The target is a deazaflavin-dependent oxidoreductase of the nitroreductase family, from Actinomycetes: MESDATATDFNQPVIDEFRAHGGRVGGMFEGATLALLTTTGARTGRRRSSPVGWVSVDGRHVVVASAGGAPANPSWYTNLVADPRLTVENGTDTYAATAEILRGQDRADLWDRVIAVAPGYADYQNRTAREIPLIVIRRQ

The starting design is a minibinder of 63 residues: QLSPAEIREAIEEAEEDLINYINLLYHALALQEGRGGRVSLEEVERAVEEARREFRRFAASLL

Structure prediction before any mutation:
Amino acid sequence: MESDATATDFNQPVIDEFRAHGGRVGGMFEGATLALLTTTGARTGRRRSSPVGWVSVDGRHVVVASAGGAPANPSWYTNLVADPRLTVENGTDTYAATAEILRGQDRADLWDRVIAVAPGYADYQNRTAREIPLIVIRRQ
Amino acid sequence: QLSPAEIREAIEEAEEDLINYINLLYHALALQEGRGGRVSLEEVERAVEEARREFRRFAASLL
Repeated sequence: MESDATATDFNQPVIDEFRAHGGRVGGMFEGATLALLTTTGARTGRRRSSPVGWVSVDGRHVVVASAGGAPANPSWYTNLVADPRLTVENGTDTYAATAEILRGQDRADLWDRVIAVAPGYADYQNRTAREIPLIVIRRQ
Repeated sequence: QLSPAEIREAIEEAEEDLINYINLLYHALALQEGRGGRVSLEEVERAVEEARREFRRFAASLL
């Protein structure tokens, strides 16, 4: 049976698999550590869940709003700028969290650590004039 | 029937979902770039182009 997934459902199959399998998602995402971020829509006020990959650096969970170097930021980033409170699902754990968007030297220092773990991000920064945001997710 | 405002909102939400998905795909590649991983740039770019085509079809269907 063909799924009735629409363009608005790009992430729903990933979310469904994440939740069905304790945070594990196969295929192209096998080996990646994913989380679900539920943020408040900056335009709409509605809560939206988005799968993201994250890296652990110095005991911190970092999410990178790279979009592969595309000119636009992911909407979950824009939402977190407007309201940094979110819900995180990691594995089977669900908790309230706060986003910290790093700037300046703190961002630059963390960026060096991130590309040591995920080297491809350096290539994405070269593709865009925008500074790719780094977001530290802290459990509350 | 959707109003013009409702159509615009549906297209904007779909575009947001597309960009979020593209971000996820490139994260998988970023972990594996230069490490001989299972995900190649070509596979990611193909998935991105297919998602962009699906978005365009969805947007066109609302007219």

The binder has two helices joined by a loop. Its first helix runs from the target's basic patch of Arg43, Arg46 and Arg48, past the polar Ser50 and Ser75, to a more hydrophobic surface around Phe29, Pro51 and Tyr121. Its second helix lies against target Phe10 and Met28.

All structures and outcomes here are computed, and no judgment of binding has been checked by experiment. Each design makes edits to the template, the best binder so far, which at first is the starting design.

## Design 1

Ile19 to Met, Arg35 to Gln, Ala47 to Val and Glu54 to Lys leave predicted binding about the same. Met19, like the isoleucine before it, only grazes the target loop around Ala67. Gln35 gives up target Pro119, Val47 stays on target Met28, and Lys54 settles against target Phe10. These look like minor exchanges at the rim, and none is kept.

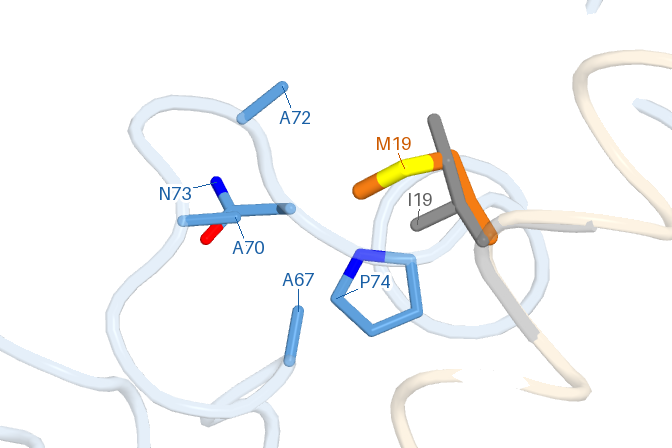
Ile19 to Met near target Ala67, Ala70 and Ala72, with the old side chain gray, the new one orange and target residues blue. In every panel, a dashed line is a polar contact in that particular model; a bond that most other predictions lack is treated as absent in the text.

## Design 2

With Tyr26 to Gln, Ala30 to Pro, Arg35 to Glu and Ala51 to Phe, the design comes out far behind in the prediction. In the template, Ala30 nestles against target Gly120, Tyr121 and Tyr124, and its backbone hydrogen-bonds to Gly120 and Tyr124. Pro30 holds none of these contacts, and the binder shifts, although Gln26 finds hydrogen bonds to target Ser66 and Gly68. Proline disrupts helices, making it a likely cause, but the other edits may contribute.

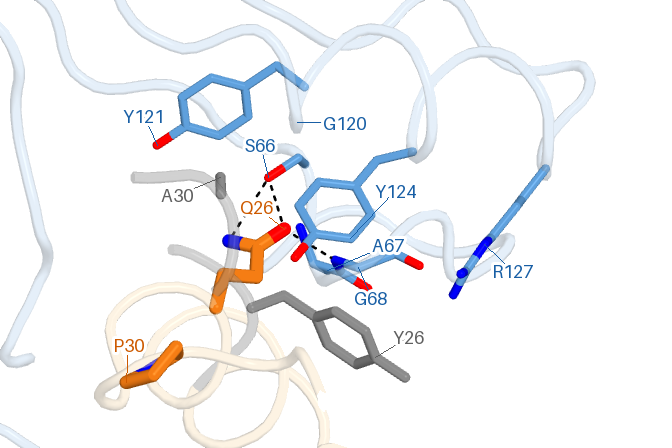
Tyr26 to Gln and Ala30 to Pro, with target Ser66, Gly68, Gly120 and Tyr124.

## Design 3

Glu16 to Tyr, Ile19 to Val, Leu29 to Met and Arg38 to Ser are predicted to weaken binding. Tyr16 lies against target Arg48 and hydrogen-bonds to target Ser50, but cannot replace glutamate's salt bridges to Arg43 and Arg48. Binder Glu9 also loses its bridge to Arg43, and Ser38 scarcely reaches target Glu30. The lost charge pairing plausibly outweighs Val19's new contact with target Pro74.

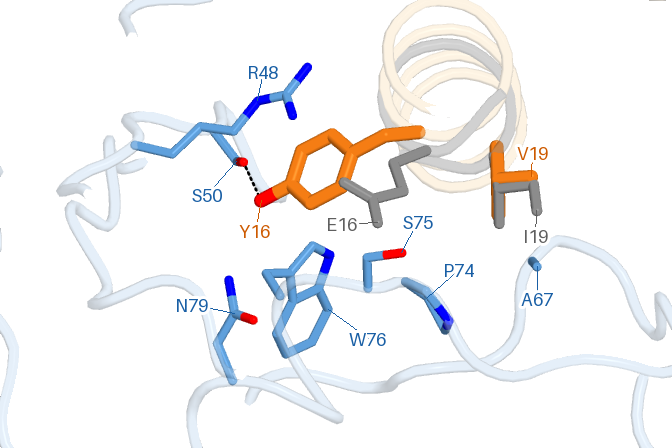
Glu16 to Tyr and Ile19 to Val, with target Arg48, Ser50, Pro74 and Ser75.

## Design 4

Combining Glu16 to Asp, Leu18 to Gln, Ala30 to Val and Ala51 to Phe is predicted to weaken binding greatly. Val30 still touches target Gly120 and Tyr124, but the backbone hydrogen bonds disappear, perhaps because its branched side chain holds the helix away. Asp16 trades the salt bridges for hydrogen bonds to target Ser75. Gln18 leaves target Phe10, while Phe51 remains on it. With losses all along the helix, no single edit can be blamed.

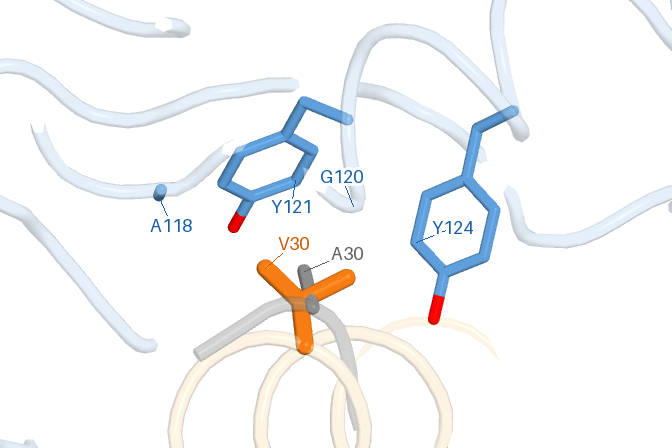
Ala30 to Val beside target Ala118, Gly120, Tyr121 and Tyr124.

## Design 5

Glu13 to Arg, Glu16 to Asp, Leu24 to His and Ala47 to Glu put this design behind in the prediction. Position 13 loses its salt bridge to target Arg46 and now places a positive charge near target Arg48. His24 gains hydrogen bonds to target Asn11 and Pro51, but lacks leucine's packing with target Val14 and Val52. Charge repulsion and a polar ring in a hydrophobic spot are both reasonable explanations.

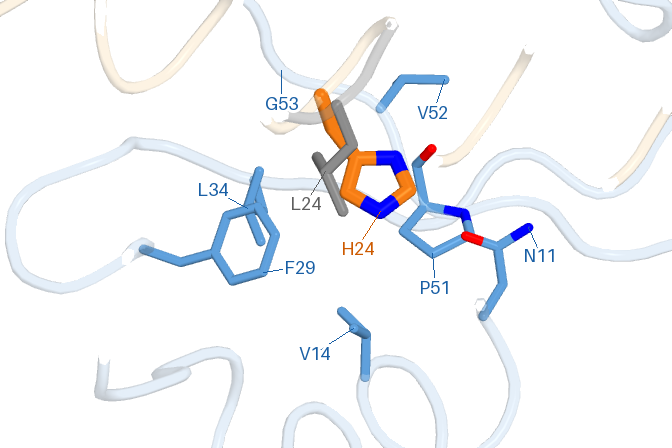
Leu24 to His among target Asn11, Val14, Phe29, Pro51 and Val52.

## Design 6

The design carrying Ile19 to Met, Leu24 to Trp, Ala30 to Thr and Val39 to Phe falls far behind in the prediction. The binder cannot be placed reliably, so there are no new contacts to interpret. In the template, Leu24 and Ala30 both fit closely against the target, which suggests that larger side chains crowd these sites.

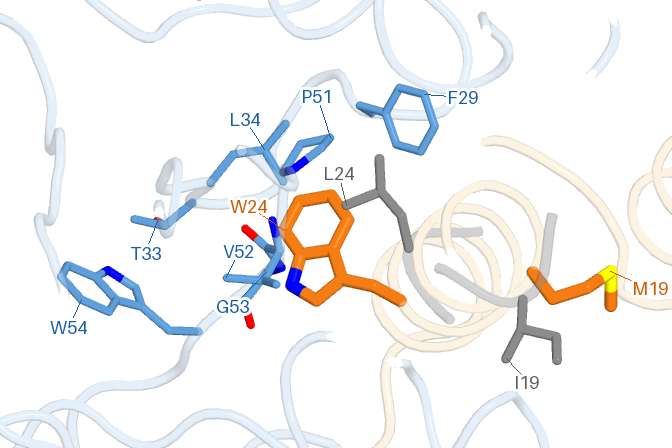
Leu24 to Trp and Ile19 to Met, overlaid on the template's pose, with target Phe29, Leu34 and Pro51.

## Design 7

Asn20 to Gln, Val39 to Glu, Glu43 to Asp and Phe58 to Ala make little difference to predicted binding. Gln20 keeps the hydrogen bond to target Ser50 and swaps those with target Ser75 for one to the backbone of target Trp76. Glu39 leaves target Met28, and Ala58 hardly reaches target Thr8, so those outer contacts appear dispensable.

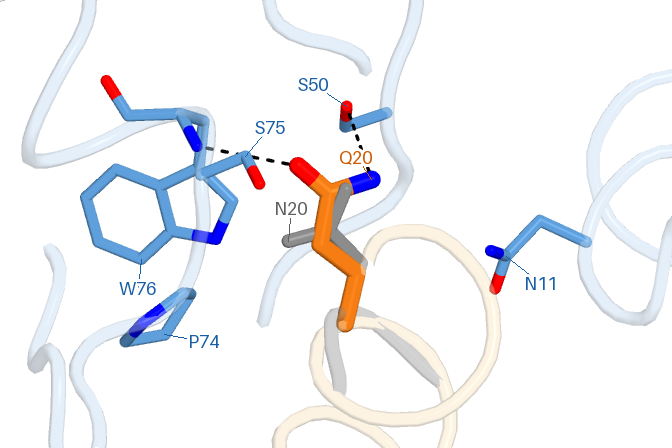
Asn20 to Gln, with target Ser50, Pro74, Ser75 and Trp76.

## Design 8

Together, Glu9 to Lys, Leu18 to Asn, Leu41 to Trp and Phe58 to Tyr are predicted to weaken binding. Lys9 forfeits the salt bridge to target Arg43 and brings a like charge toward target Arg46. Asn18 still meets target Phe10, though it offers the ring less nonpolar surface. Either edit could be costly. Trp41 and binder Glu45 both engage target Arg127, evidently without making up the difference, while Tyr58 stays on target Thr8.

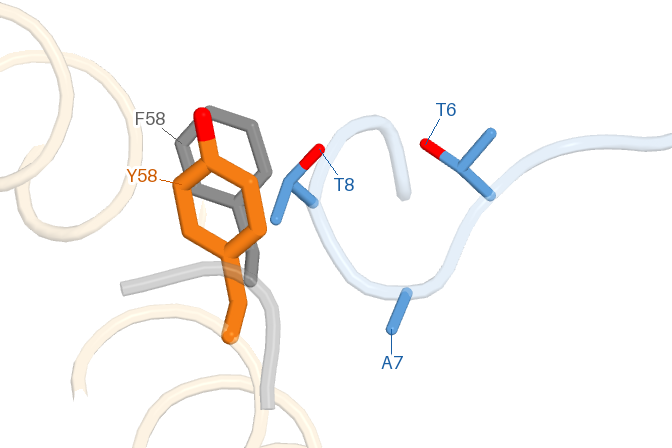
Phe58 to Tyr beside target Thr6, Ala7 and Thr8.

## Design 9

Tyr21 to Trp alone comes out level in the prediction. The larger ring keeps target Phe10 and extends to target Val14 and Phe29, while binder Arg35 and Val44 lose peripheral contacts. There is apparently room here, but filling it brings no net gain.

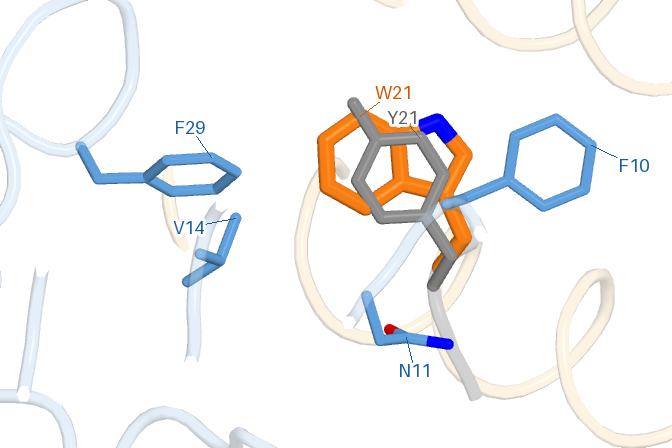
Tyr21 to Trp, with target Phe10, Val14 and Phe29.

## Design 10

Tyr21 to Phe leaves predicted binding essentially unchanged. Phenylalanine rests on target Phe10 as tyrosine does. Since the edit removes only a hydroxyl, the ring probably does the work at this position.

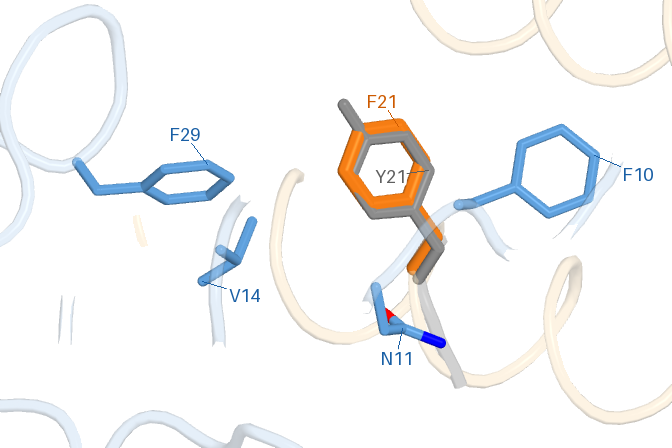
Tyr21 to Phe, with target Phe10, Asn11 and Phe29.

## Design 11

With Leu31 to Phe, the design ties the template in the prediction. Phe31 keeps target Ala32 and adds target Val55, but neighbouring binder Ala30 loses its backbone hydrogen bond to target Gly120. The gain and loss may offset each other.

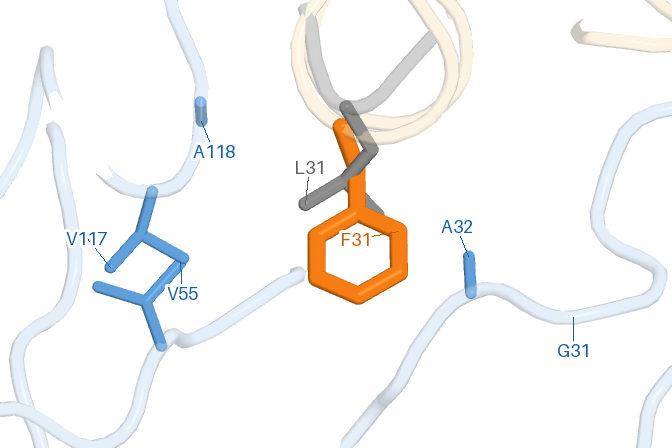
Leu31 to Phe near target Ala32 and Val55.

## Design 12

Leu41 to Gln is predicted to strengthen binding. This residue on the second helix only brushes target Arg127, both before and after. Elsewhere, binder Asn20 gains packing with target Trp76, and binder Glu33 no longer sits close to the like-charged target Asp123, although contacts with target Pro119 and Met28 are lost. A polar side chain may suit this edge position, but the contacts offer no clear explanation. The design becomes the template, carrying Gln41 forward.

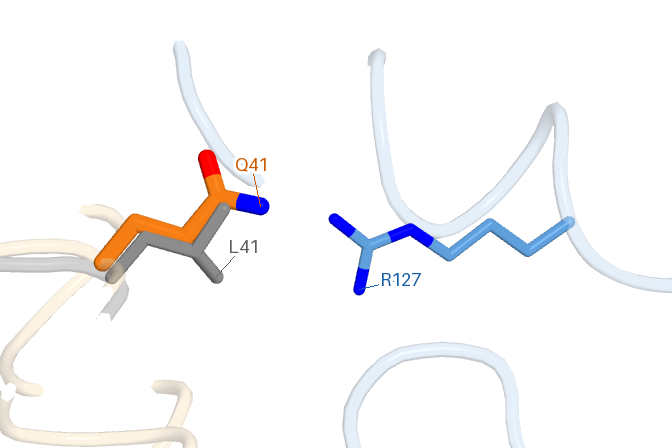
Leu41 to Gln near target Arg127.

## Design 13

Asp17 to Ser, Asn20 to Asp, His27 to Phe and Arg35 to Asn bring the design out ahead in the prediction. Asp17 pairs with target Arg48 but also lies near the negative target Asp9. Serine gives up the salt bridge, removes that repulsion and hydrogen-bonds to the backbone of target Phe10. Asp20 preserves the hydrogen bonds to target Ser50 and Ser75 and now packs against both.

Phe27 loses histidine's hydrogen bond to target Tyr121 and its contact with target Trp54, but stays against Tyr121 and reaches target Leu34, a suitable neighbour for a nonpolar ring. Asn35 makes no lasting contact. The credit cannot be divided, and all four edits pass into the new template.

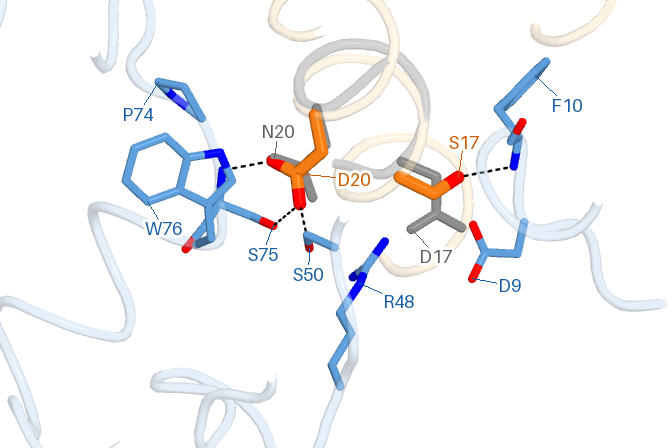
Asn20 to Asp and Asp17 to Ser, with target Asp9, Phe10, Arg48, Ser50 and Ser75.

## Design 14

After Glu16 to Asp, Ile22 to Leu, Leu24 to Ile and Phe58 to Thr, predicted binding is about the same. Here Asp16 retains the salt bridges to target Arg43 and Arg48, and Ile24 keeps leucine's partners except target Leu34. Preserving charge at one site and hydrophobic bulk at the other seems sufficient. Binder Glu9 loses its bridge to Arg43, so that loss need not be costly in itself.

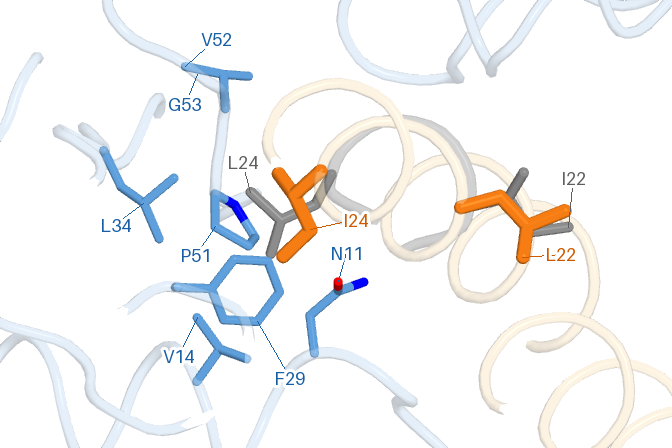
Leu24 to Ile and Ile22 to Leu, with target Val14, Phe29, Leu34 and Pro51.

## Design 15

Ser17 to Asp, Leu18 to Gln, Asp20 to Ser and Phe55 to Trp are predicted to weaken binding. Ser20 appears too short to keep the hydrogen bonds to target Ser50 and Ser75. Asp17 regains target Arg48 but loses the bond to the backbone of target Phe10. That phenylalanine now meets a polar Gln18 and has little contact with Trp55. Losses at either the serines or the ring could account for the result.

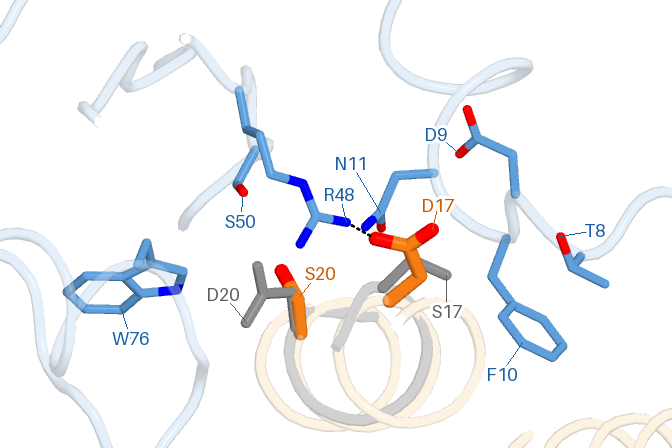
Asp20 to Ser and Ser17 to Asp, with target Asp9, Phe10, Arg48 and Ser50.

## Design 16

Leu2 to Lys, Glu13 to Tyr, Arg38 to Gln and Phe55 to Tyr come out even in the prediction. Tyr13 surrenders the salt bridges to the target's arginines, yet lies against Arg48 and hydrogen-bonds to target Asp9, which may compensate. Lys2 leaves target Thr6 and Gln38 loosens from target Glu30, with no evident net cost.

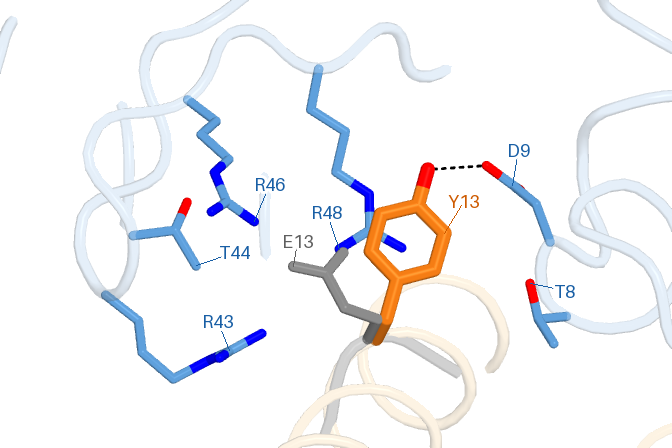
Glu13 to Tyr, with target Asp9, Arg43, Arg46 and Arg48.

## Design 17

Asn23 to Gln, Phe27 to Tyr, Leu31 to Ile and Gly34 to Ser produce no clear change in predicted binding. Gln23 still bonds to the target backbone at Val64, but no longer at Ser66 or Ala67. The hydroxyls of Tyr27 and Ser34 find the target backbone at Thr33 and Val117, respectively. Hydrogen bonds seem to be redistributed without overall benefit.

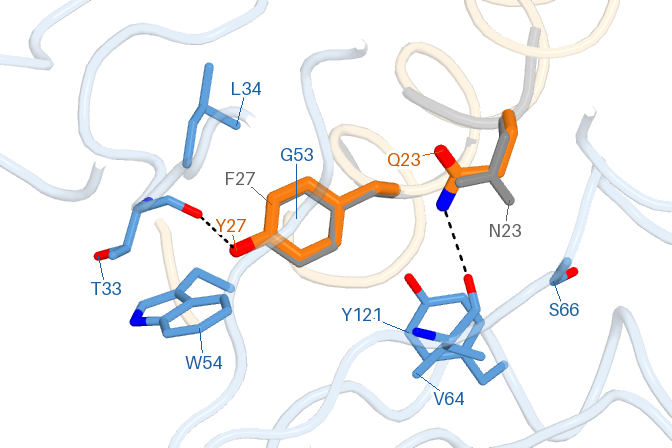
Asn23 to Gln and Phe27 to Tyr, with target Thr33, Val64, Ser66 and Tyr121.

## Design 18

Phe55 to Tyr, on its own, matches the template in the prediction. Either ring lies against target Phe10, so the hydroxyl appears to be tolerated without adding much.

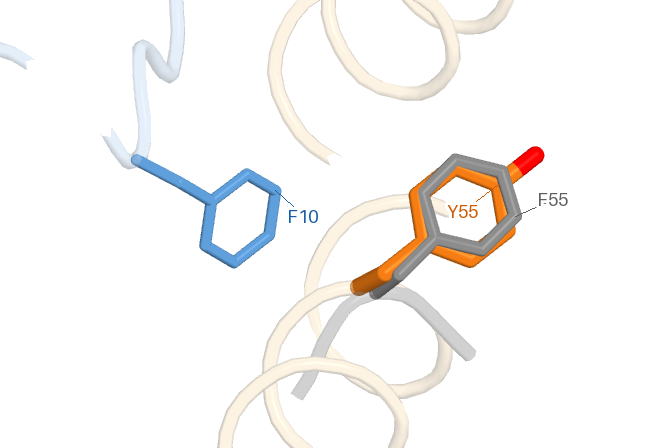
Phe55 to Tyr beside target Phe10.

## Design 19

Phe58 to Tyr leaves predicted binding about where it is. The ring stays on target Thr6, Ala7 and Thr8, and the hydroxyl adds hydrogen bonds to the backbone of the first two. At this edge of the site, such bonds may merely replace bonds to water.

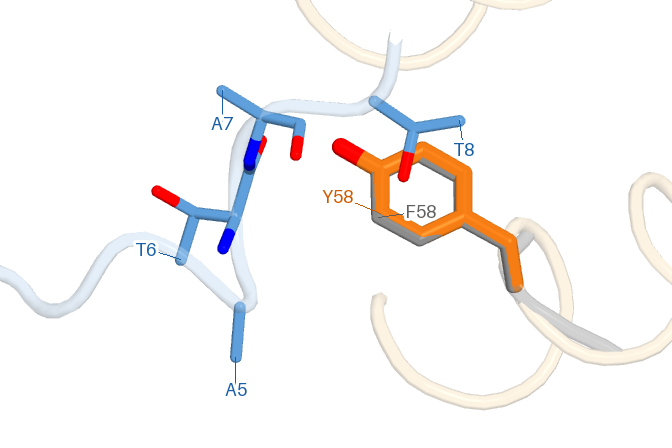
Phe58 to Tyr along target Ala5, Thr6, Ala7 and Thr8.

## What the predictions favor

The best binder overall is design 13, which comes out ahead of the start in the prediction and has a confidently modelled interface. It carries Asp17 to Ser, Asn20 to Asp, His27 to Phe, Arg35 to Asn and Leu41 to Gln.

Its sequence is: QLSPAEIREAIEEAEESLIDYINLLYFALALQEGNGGRVSQEEVERAVEEARREFRRFAASLL

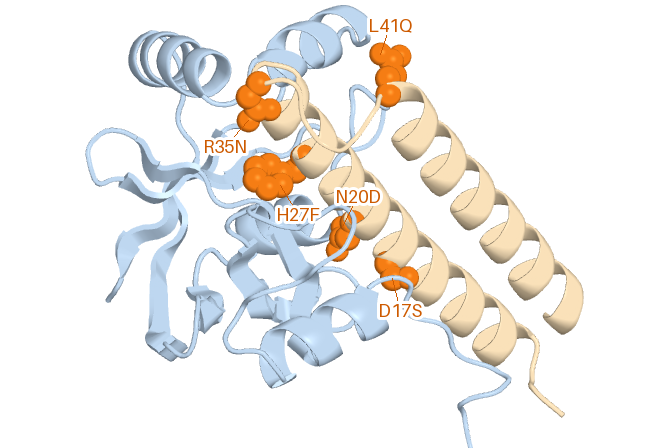
The final complex, with the target pale blue, the binder pale orange and side chains that differ from the start as orange spheres.

The first helix carries most of the interface. The predictions favor acidic residues at binder positions 9, 12, 13 and 16, facing the target's arginines, although Tyr13 is tolerated. Next, they favor a small neutral Ser17 near target Asp9, together with a polar side chain at 20, such as Asp, long enough to reach target Ser50. An amide at 23 bonds to the target backbone.

Farther along, the preferred designs have Leu or Ile at 24, Phe or Tyr at 27, and a small Ala30 that lets the helix approach target Gly120. Binder Leu18, an aromatic ring at 21, and Phe or Tyr at 55 surround target Phe10. Gln41 is the only edit predicted to help in isolation, while positions 35, 38 and 58 accept varied side chains.

The warnings come from combined edits and are therefore inferences. The predictions disfavor positive charge at 9 or 13, polar replacements for Leu18, serine at 20, His or Trp at 24, and possibly Tyr at 16 or Phe at 51. The largest predicted losses all accompany replacing Ala30 with proline or a branched side chain.